The chemical problem at this site is a mixed surface: leucine, valine and isoleucine side chains lie among charged groups and exposed backbone, so a binder has to cover the greasy parts without stranding the polar ones. The target is a VapC family toxin from a type II toxin-antitoxin system of an Acidobacteriota bacterium, and the binder is a nanobody. All structures here are models, and all binding effects are predicted from them rather than measured.

Target sequence: MSKPTSVLDSSAILAVLNAENGATNVEPLLSRSIVSSVNVAEVLTKLVERNISLKNALENFLKLGLKIVEFDVNQAAKVAELRPVTKHLGLSLGDRSCLSLAISENITAVTADKIWSSLNLCKVKVIR

Starting nanobody: EVQLVESGGGLVQAGGSLRLSCVASGITISNNMLAWYRQPPGNERDWVATITPQGTYYADSVKGRFTVSRDNAKNTLYLQMNSLEPEDTATYYCWDFQNLIWGQGTLVTVSS

Numbering is sequential along each chain, with no antibody scheme applied. Each variant is compared with the working design, the best one up to that point.

## Variant 1: position 95

Consider W to Y at position 95, which is predicted to worsen binding. The CDR3 tryptophan lies against the target's E81. With tyrosine, the complex cannot be modelled reliably, so the larger ring may matter, but there are no new contacts to confirm that.

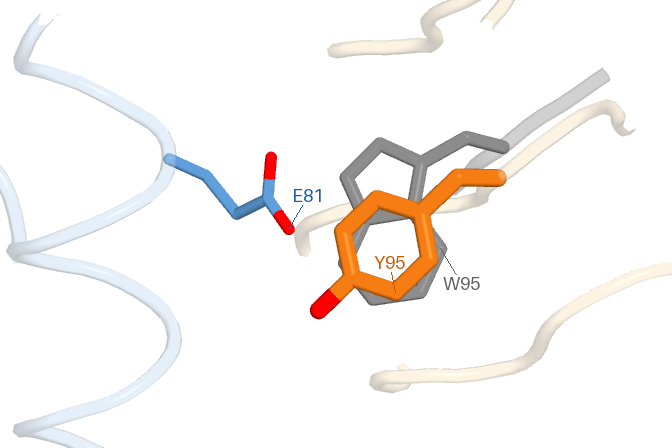
W to Y at position 95 beside the target's E81, with the old side chain gray, the new one orange and target residues blue. Only one of the repeated predictions is pictured each time, with dashes for its possible hydrogen bonds; the text counts only contacts that most of the models share.

## Variant 2: positions 50 and 97

If T to Y at position 50 and F to E at position 97 are introduced, the target is expected to find a looser partner. In CDR2, T50 touches the target's V85, while F97 in CDR3 nestles among the target's K78, E81, L82, S100 and I103. No dependable model emerges, and either the added bulk or the added charge could be responsible.

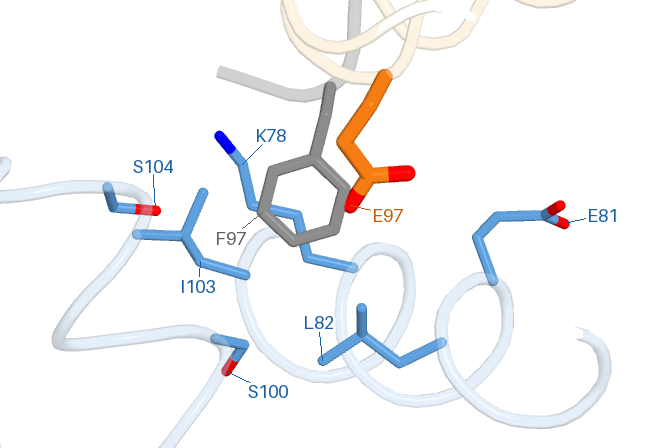
F to E at position 97, with the target's K78, E81, L82, S100 and I103.

## Variant 3: positions 31 and 54

Should N to E at position 31 and Q to Y at position 54 be adopted, the model has the target held more tightly. Position 31, in CDR1, only grazes the target's N106 either way. In CDR2, Y54 keeps the glutamine's contacts with the target's N120, L121 and C122 and reaches K123, although binder Y57 loses a hydrogen bond to the target's L119 backbone. A broad ring covering more of this loop is a plausible but unisolated cause. Both substitutions enter the working design.

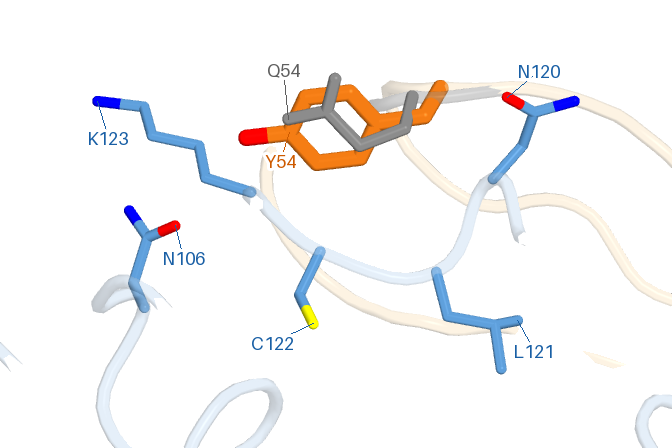
Q to Y at position 54, along the target's N120, L121, C122 and K123.

## Variant 4: position 97

The check on F to M at position 97 returns a large predicted loss of affinity. No trustworthy pose replaces the phenylalanine's fit between the target's helical residues. Methionine is also hydrophobic, so this pocket seems to need a flat, rigid shape as well.

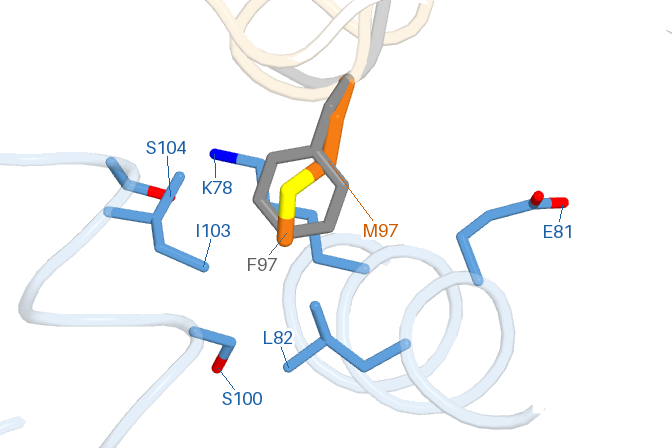
F to M at position 97, with the target's K78, E81, L82 and I103.

## Variant 5: positions 97 and 100

F to Y at position 97 with L to S at position 100 is flagged as a possible affinity gain. Y97 retains most of the ring contacts and adds hydrogen bonds to the target's S100 and K78, including the latter's backbone. In CDR3, the binder's S100 trades leucine's contact with the target's N74 and K78 for a hydrogen bond to K78.

Elsewhere, binder Q98 gains a bond to the target's N106, and binder Y57 shifts its backbone partner from the target's N120 to L119. Better polar pairing probably helps, and both substitutions are carried forward.

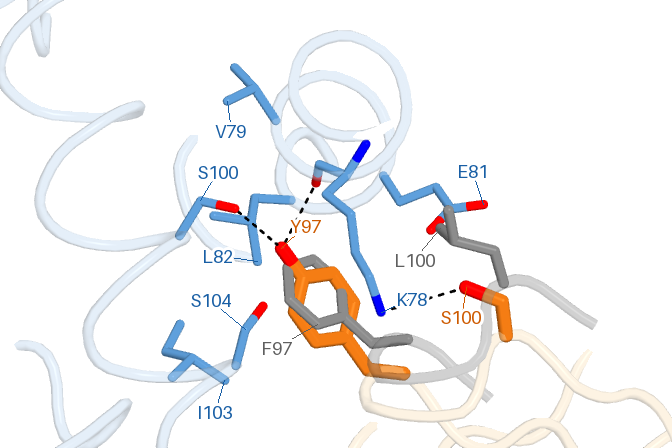
F to Y at position 97 and L to S at position 100, with the target's K78, E81, L82, S100 and I103.

## Variant 6: positions 54 and 97

Consider Y to F at both positions 54 and 97, which tends to worsen predicted binding. F54 touches the same target residues as before, whereas F97 stays in its pocket but loses the hydrogen bonds to the target's K78 and S100. That points toward position 97, though two hydroxyls are removed together.

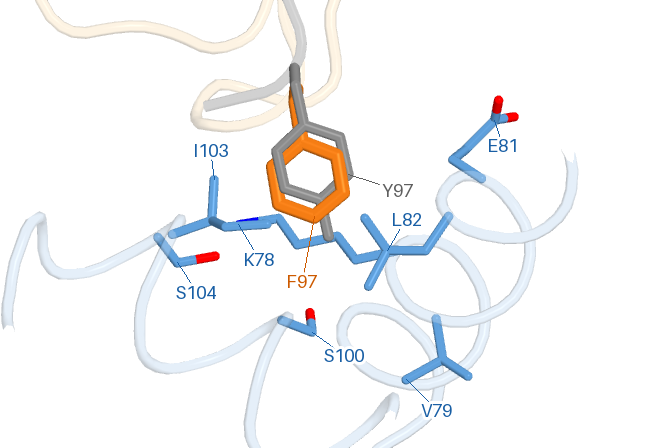
Y to F at position 97, with the target's K78, L82, S100 and I103.

## Variant 7: position 57

If Y to F at position 57 is engineered in, the target is predicted to find a tighter partner. This CDR2 ring gives up its hydrogen bond to the target's L119 backbone, stays against V85 and L121, and adds contact with N120. Binder T52 loses touch with the target's L121. The hydroxyl may not have repaid the cost of shedding its water. F57 joins the working design.

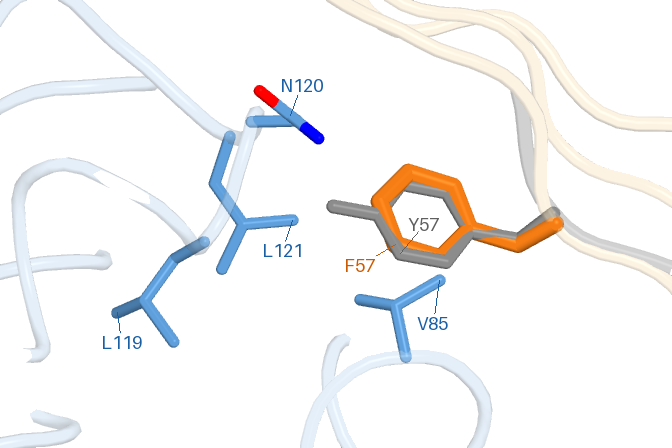
Y to F at position 57, among the target's V85, L119, N120 and L121.

## Variant 8: positions 31 and 52

Should E to F at position 31 and T to D at position 52 be adopted, the expected hold is far weaker. Position 31 is peripheral, but T52 in CDR2 hydrogen bonds to the target's N120 backbone. The variant has no reliable pose. A carboxylate might sit poorly against that backbone, though the two effects cannot be separated.

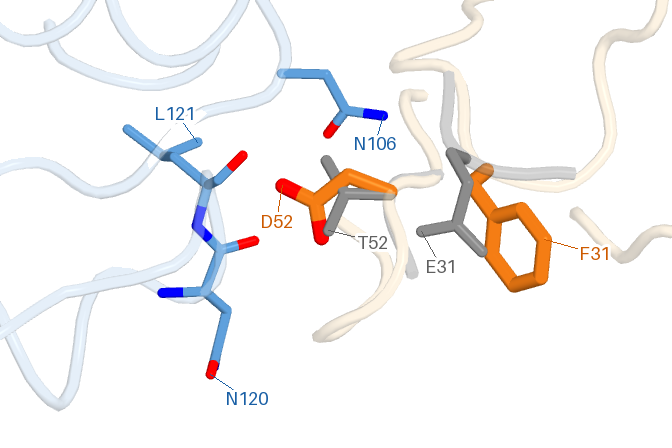
T to D at position 52 and E to F at position 31, laid onto the earlier pose near the target's N106, N120 and L121.

## Variant 9: positions 33 and 97

M to F at position 33 with Y to K at position 97 comes back with predicted affinity sharply down. M33 in CDR1 and Y97 both cover the target's L82 and I103. No convincing complex forms in the model, and crowding at 33 or charge at 97 could each disturb that shared patch.

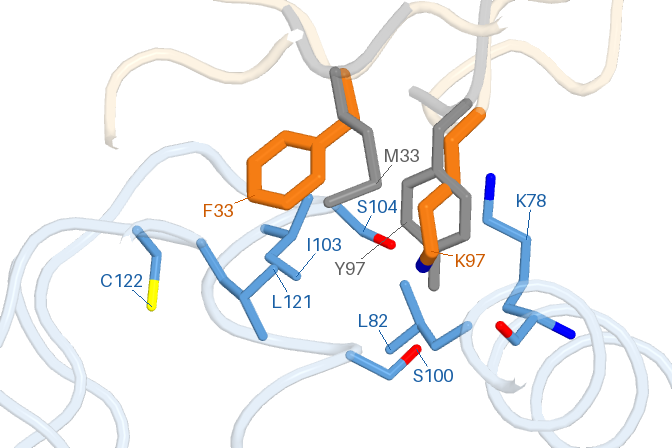
Y to K at position 97 and M to F at position 33, laid onto the earlier pose by the target's K78, L82 and I103.

## Variant 10: positions 55 and 97

G to A at position 55 with Y to S at position 97 raises a flag for a large predicted loss. G55 in CDR2 only brushes the target's N120, and the new pose is too uncertain to read. Serine keeps a hydroxyl but probably cannot fill the tyrosine's pocket, while alanine may strain the loop.

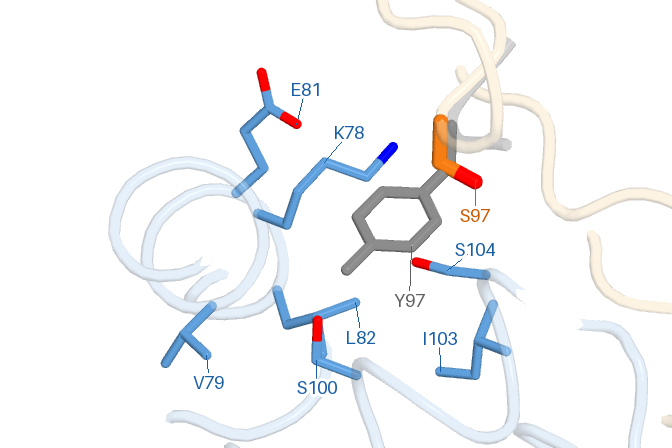
Y to S at position 97, laid onto the earlier pose with the target's K78, L82, S100 and I103.

## Variant 11: position 97

Consider Y to E at position 97, which greatly worsens predicted binding. Of the tyrosine's target partners, only K78 remains, with no hydrogen bond, and the binder's S100 also loses its bond to that lysine. New contacts from binder Y37 to the target's E81 and binder T52 to its L121 do not compensate. A nearby positive charge is apparently no reason to put an acid in this pocket.

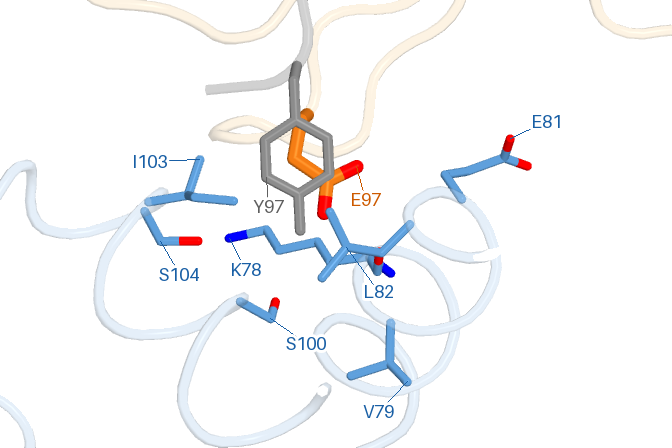
Y to E at position 97, with the target's K78, E81, L82 and I103.

## Variant 12: position 57

If L replaces F at position 57, the target is expected to find a looser partner. Leucine reaches only the target's V85, leaving N120 and L121, although binder T52 regains L121. It seems too small to bridge helix and loop.

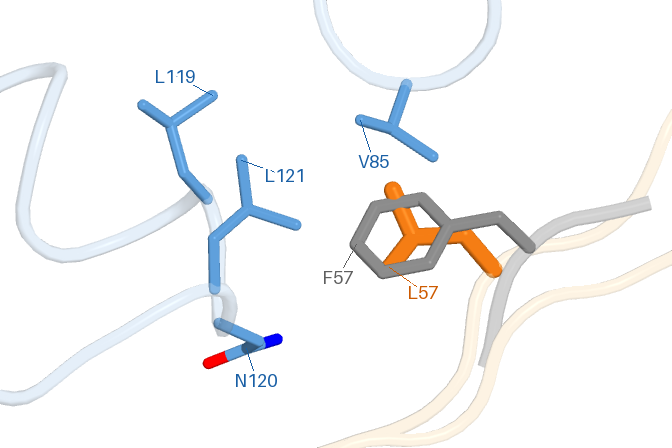
F to L at position 57, with the target's V85, N120 and L121.

## Variant 13: position 97

Should Y to H at position 97 be adopted, the modelled grip is much weaker. Histidine touches the target's K78 and hydrogen bonds to E81, but leaves L82, S100 and I103. The pose shifts, and the binder's S100 loses its bond to the target's K78. A small polar ring appears unable to anchor this pocket.

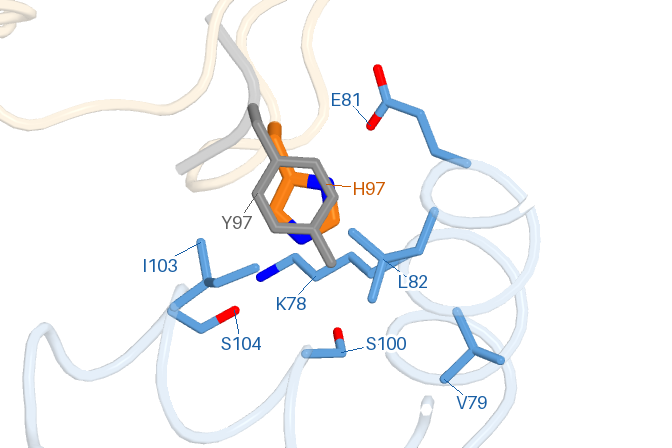
Y to H at position 97, with the target's K78, E81, L82 and I103.

## Variant 14: positions 31 and 57

The check on E to N at position 31 with F to H at position 57 shows predicted affinity down. Position 31 remains marginal. H57 keeps the target's V85 and L121 and bonds to the L119 backbone, but loses N120. Binder Y54 comes off the target's L121, while binder M33 and T52 pick up V85 and L121 respectively. As with tyrosine, that backbone bond may not pay for a more polar ring, though position 31 could contribute.

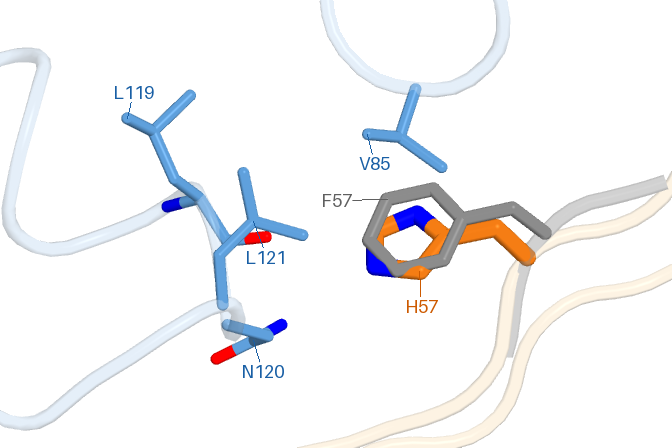
F to H at position 57, among the target's V85, L119, N120 and L121.

## Variant 15: positions 95 and 97

W to K at position 95 with Y to W at position 97 is flagged as a possible affinity loss. K95 replaces ring contact with a salt bridge to the target's E81. W97 fills the pocket, keeps a bond to the target's K78 backbone and takes over contact with S104 from binder Q98, but lacks the bond to the target's S100. The salt bridge does not rescue the pair, and neither substitution can be blamed alone.

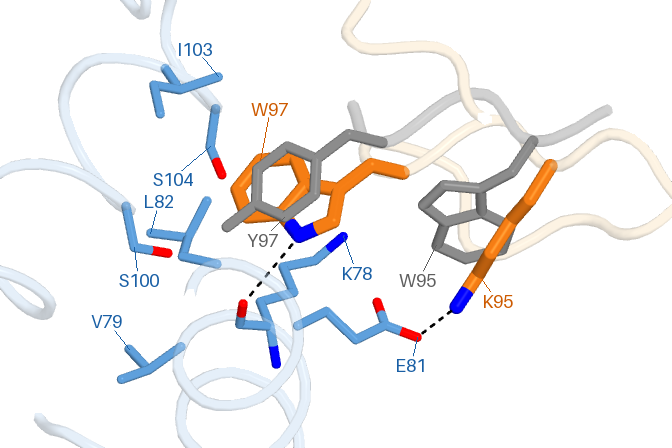
Y to W at position 97 and W to K at position 95, with the target's K78, E81, S100, I103 and S104.

## Variant 16: positions 33 and 97

Consider M to I at position 33 with Y to A at position 97, which is computed to worsen binding severely. Both residues covering the target's L82 and I103 change, and no credible pose results. Alanine would presumably leave a cavity, which obscures whatever isoleucine does.

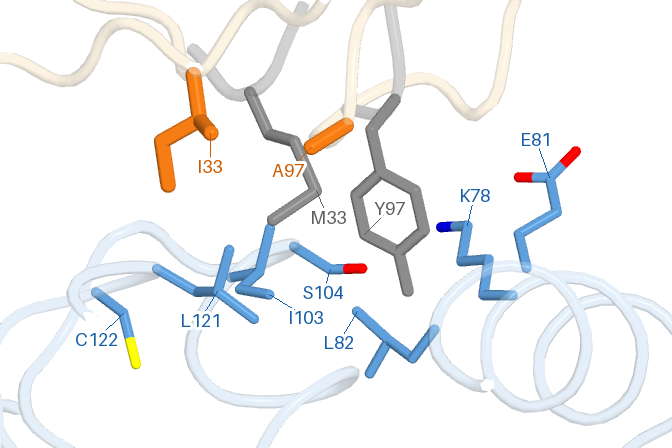
Y to A at position 97 and M to I at position 33, with the target's K78, L82 and I103.

## Variant 17: position 97

If Y to D at position 97 is introduced, the target is predicted to find a far looser partner. The model cannot place the binder with confidence. Short and charged, aspartate probably neither covers the target's L82 and I103 nor suits the neighboring E81.

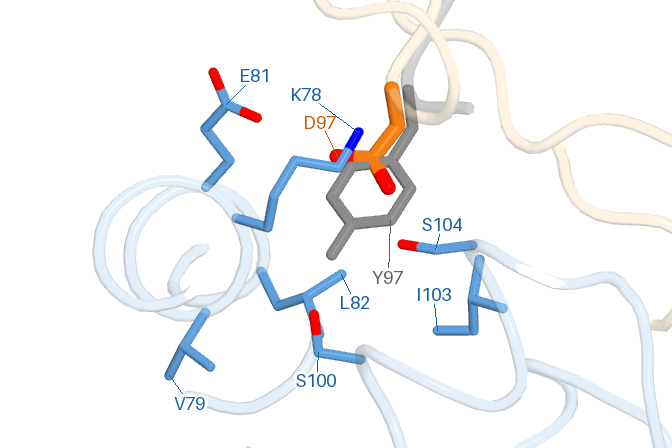
Y to D at position 97, laid onto the earlier pose with the target's K78, E81, L82 and I103.

## Variant 18: positions 55 and 57

Should G to S at position 55 and F to Y at position 57 be adopted, the predicted hold is far weaker, with no reliable pose. Variant 5 differs from this one only in having G55, and it gives a well-defined interface, so serine is implicated. Since glycine hardly contacts the target's N120, its role may be to let CDR2 turn tightly.

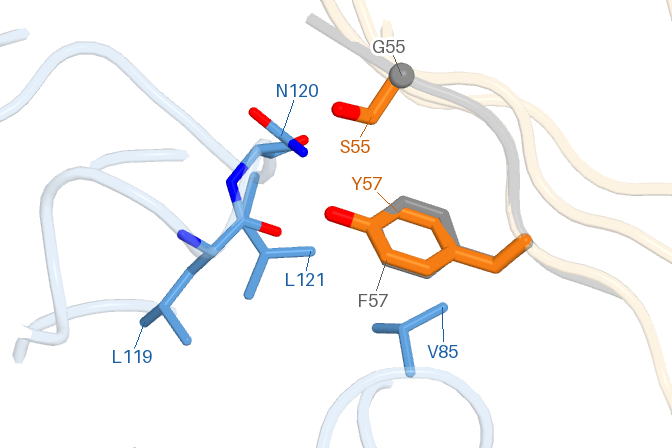
F to Y at position 57 and G to S at position 55, laid onto the earlier pose by the target's V85, L119, N120 and L121.

## The resulting design

The best design overall is variant 7, which has a confidently modelled interface and is predicted to bind far better than the start. It carries N to E at position 31, Q to Y at 54, Y to F at 57, F to Y at 97 and L to S at 100.

Final sequence: EVQLVESGGGLVQAGGSLRLSCVASGITISENMLAWYRQPPGNERDWVATITPYGTFYADSVKGRFTVSRDNAKNTLYLQMNSLEPEDTATYYCWDYQNSIWGQGTLVTVSS

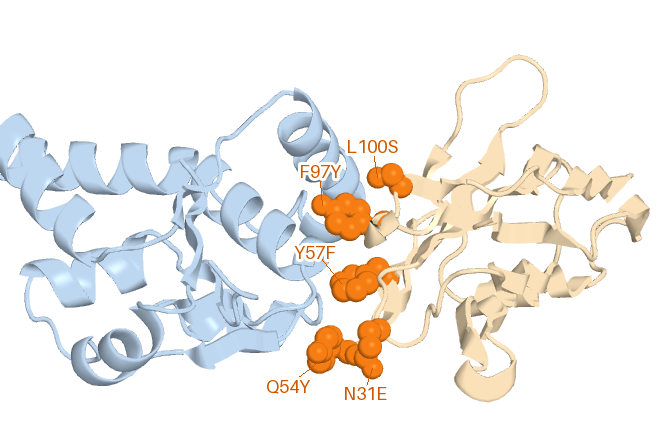
The whole final complex, with the target pale blue, the binder pale orange and side chains that differ from the start as orange spheres.

## What this target wants

The predictions favor a large aromatic at binder position 97, preferably tyrosine, which covers the target's L82 and I103 while hydrogen bonding to its K78 and S100. They favor phenylalanine at 57, spanning the target's V85 and L121. Tyrosine at 54 along the target's N120 to K123 and serine at 100 beside its K78 also belong to the favored set, though each arrives with another substitution, as does the peripheral E31.

The binder's M33, T50, T52, G55, W95 and Q98 are best left alone on this evidence, although most are changed only in pairs and Q98 is untested. Avoid small, flexible or charged residues at 97, a smaller or more polar side chain at 57, and added bulk at 55. In these models, an extra hydrogen bond is favored where the hydrophobic fit survives, and even then it is no guarantee.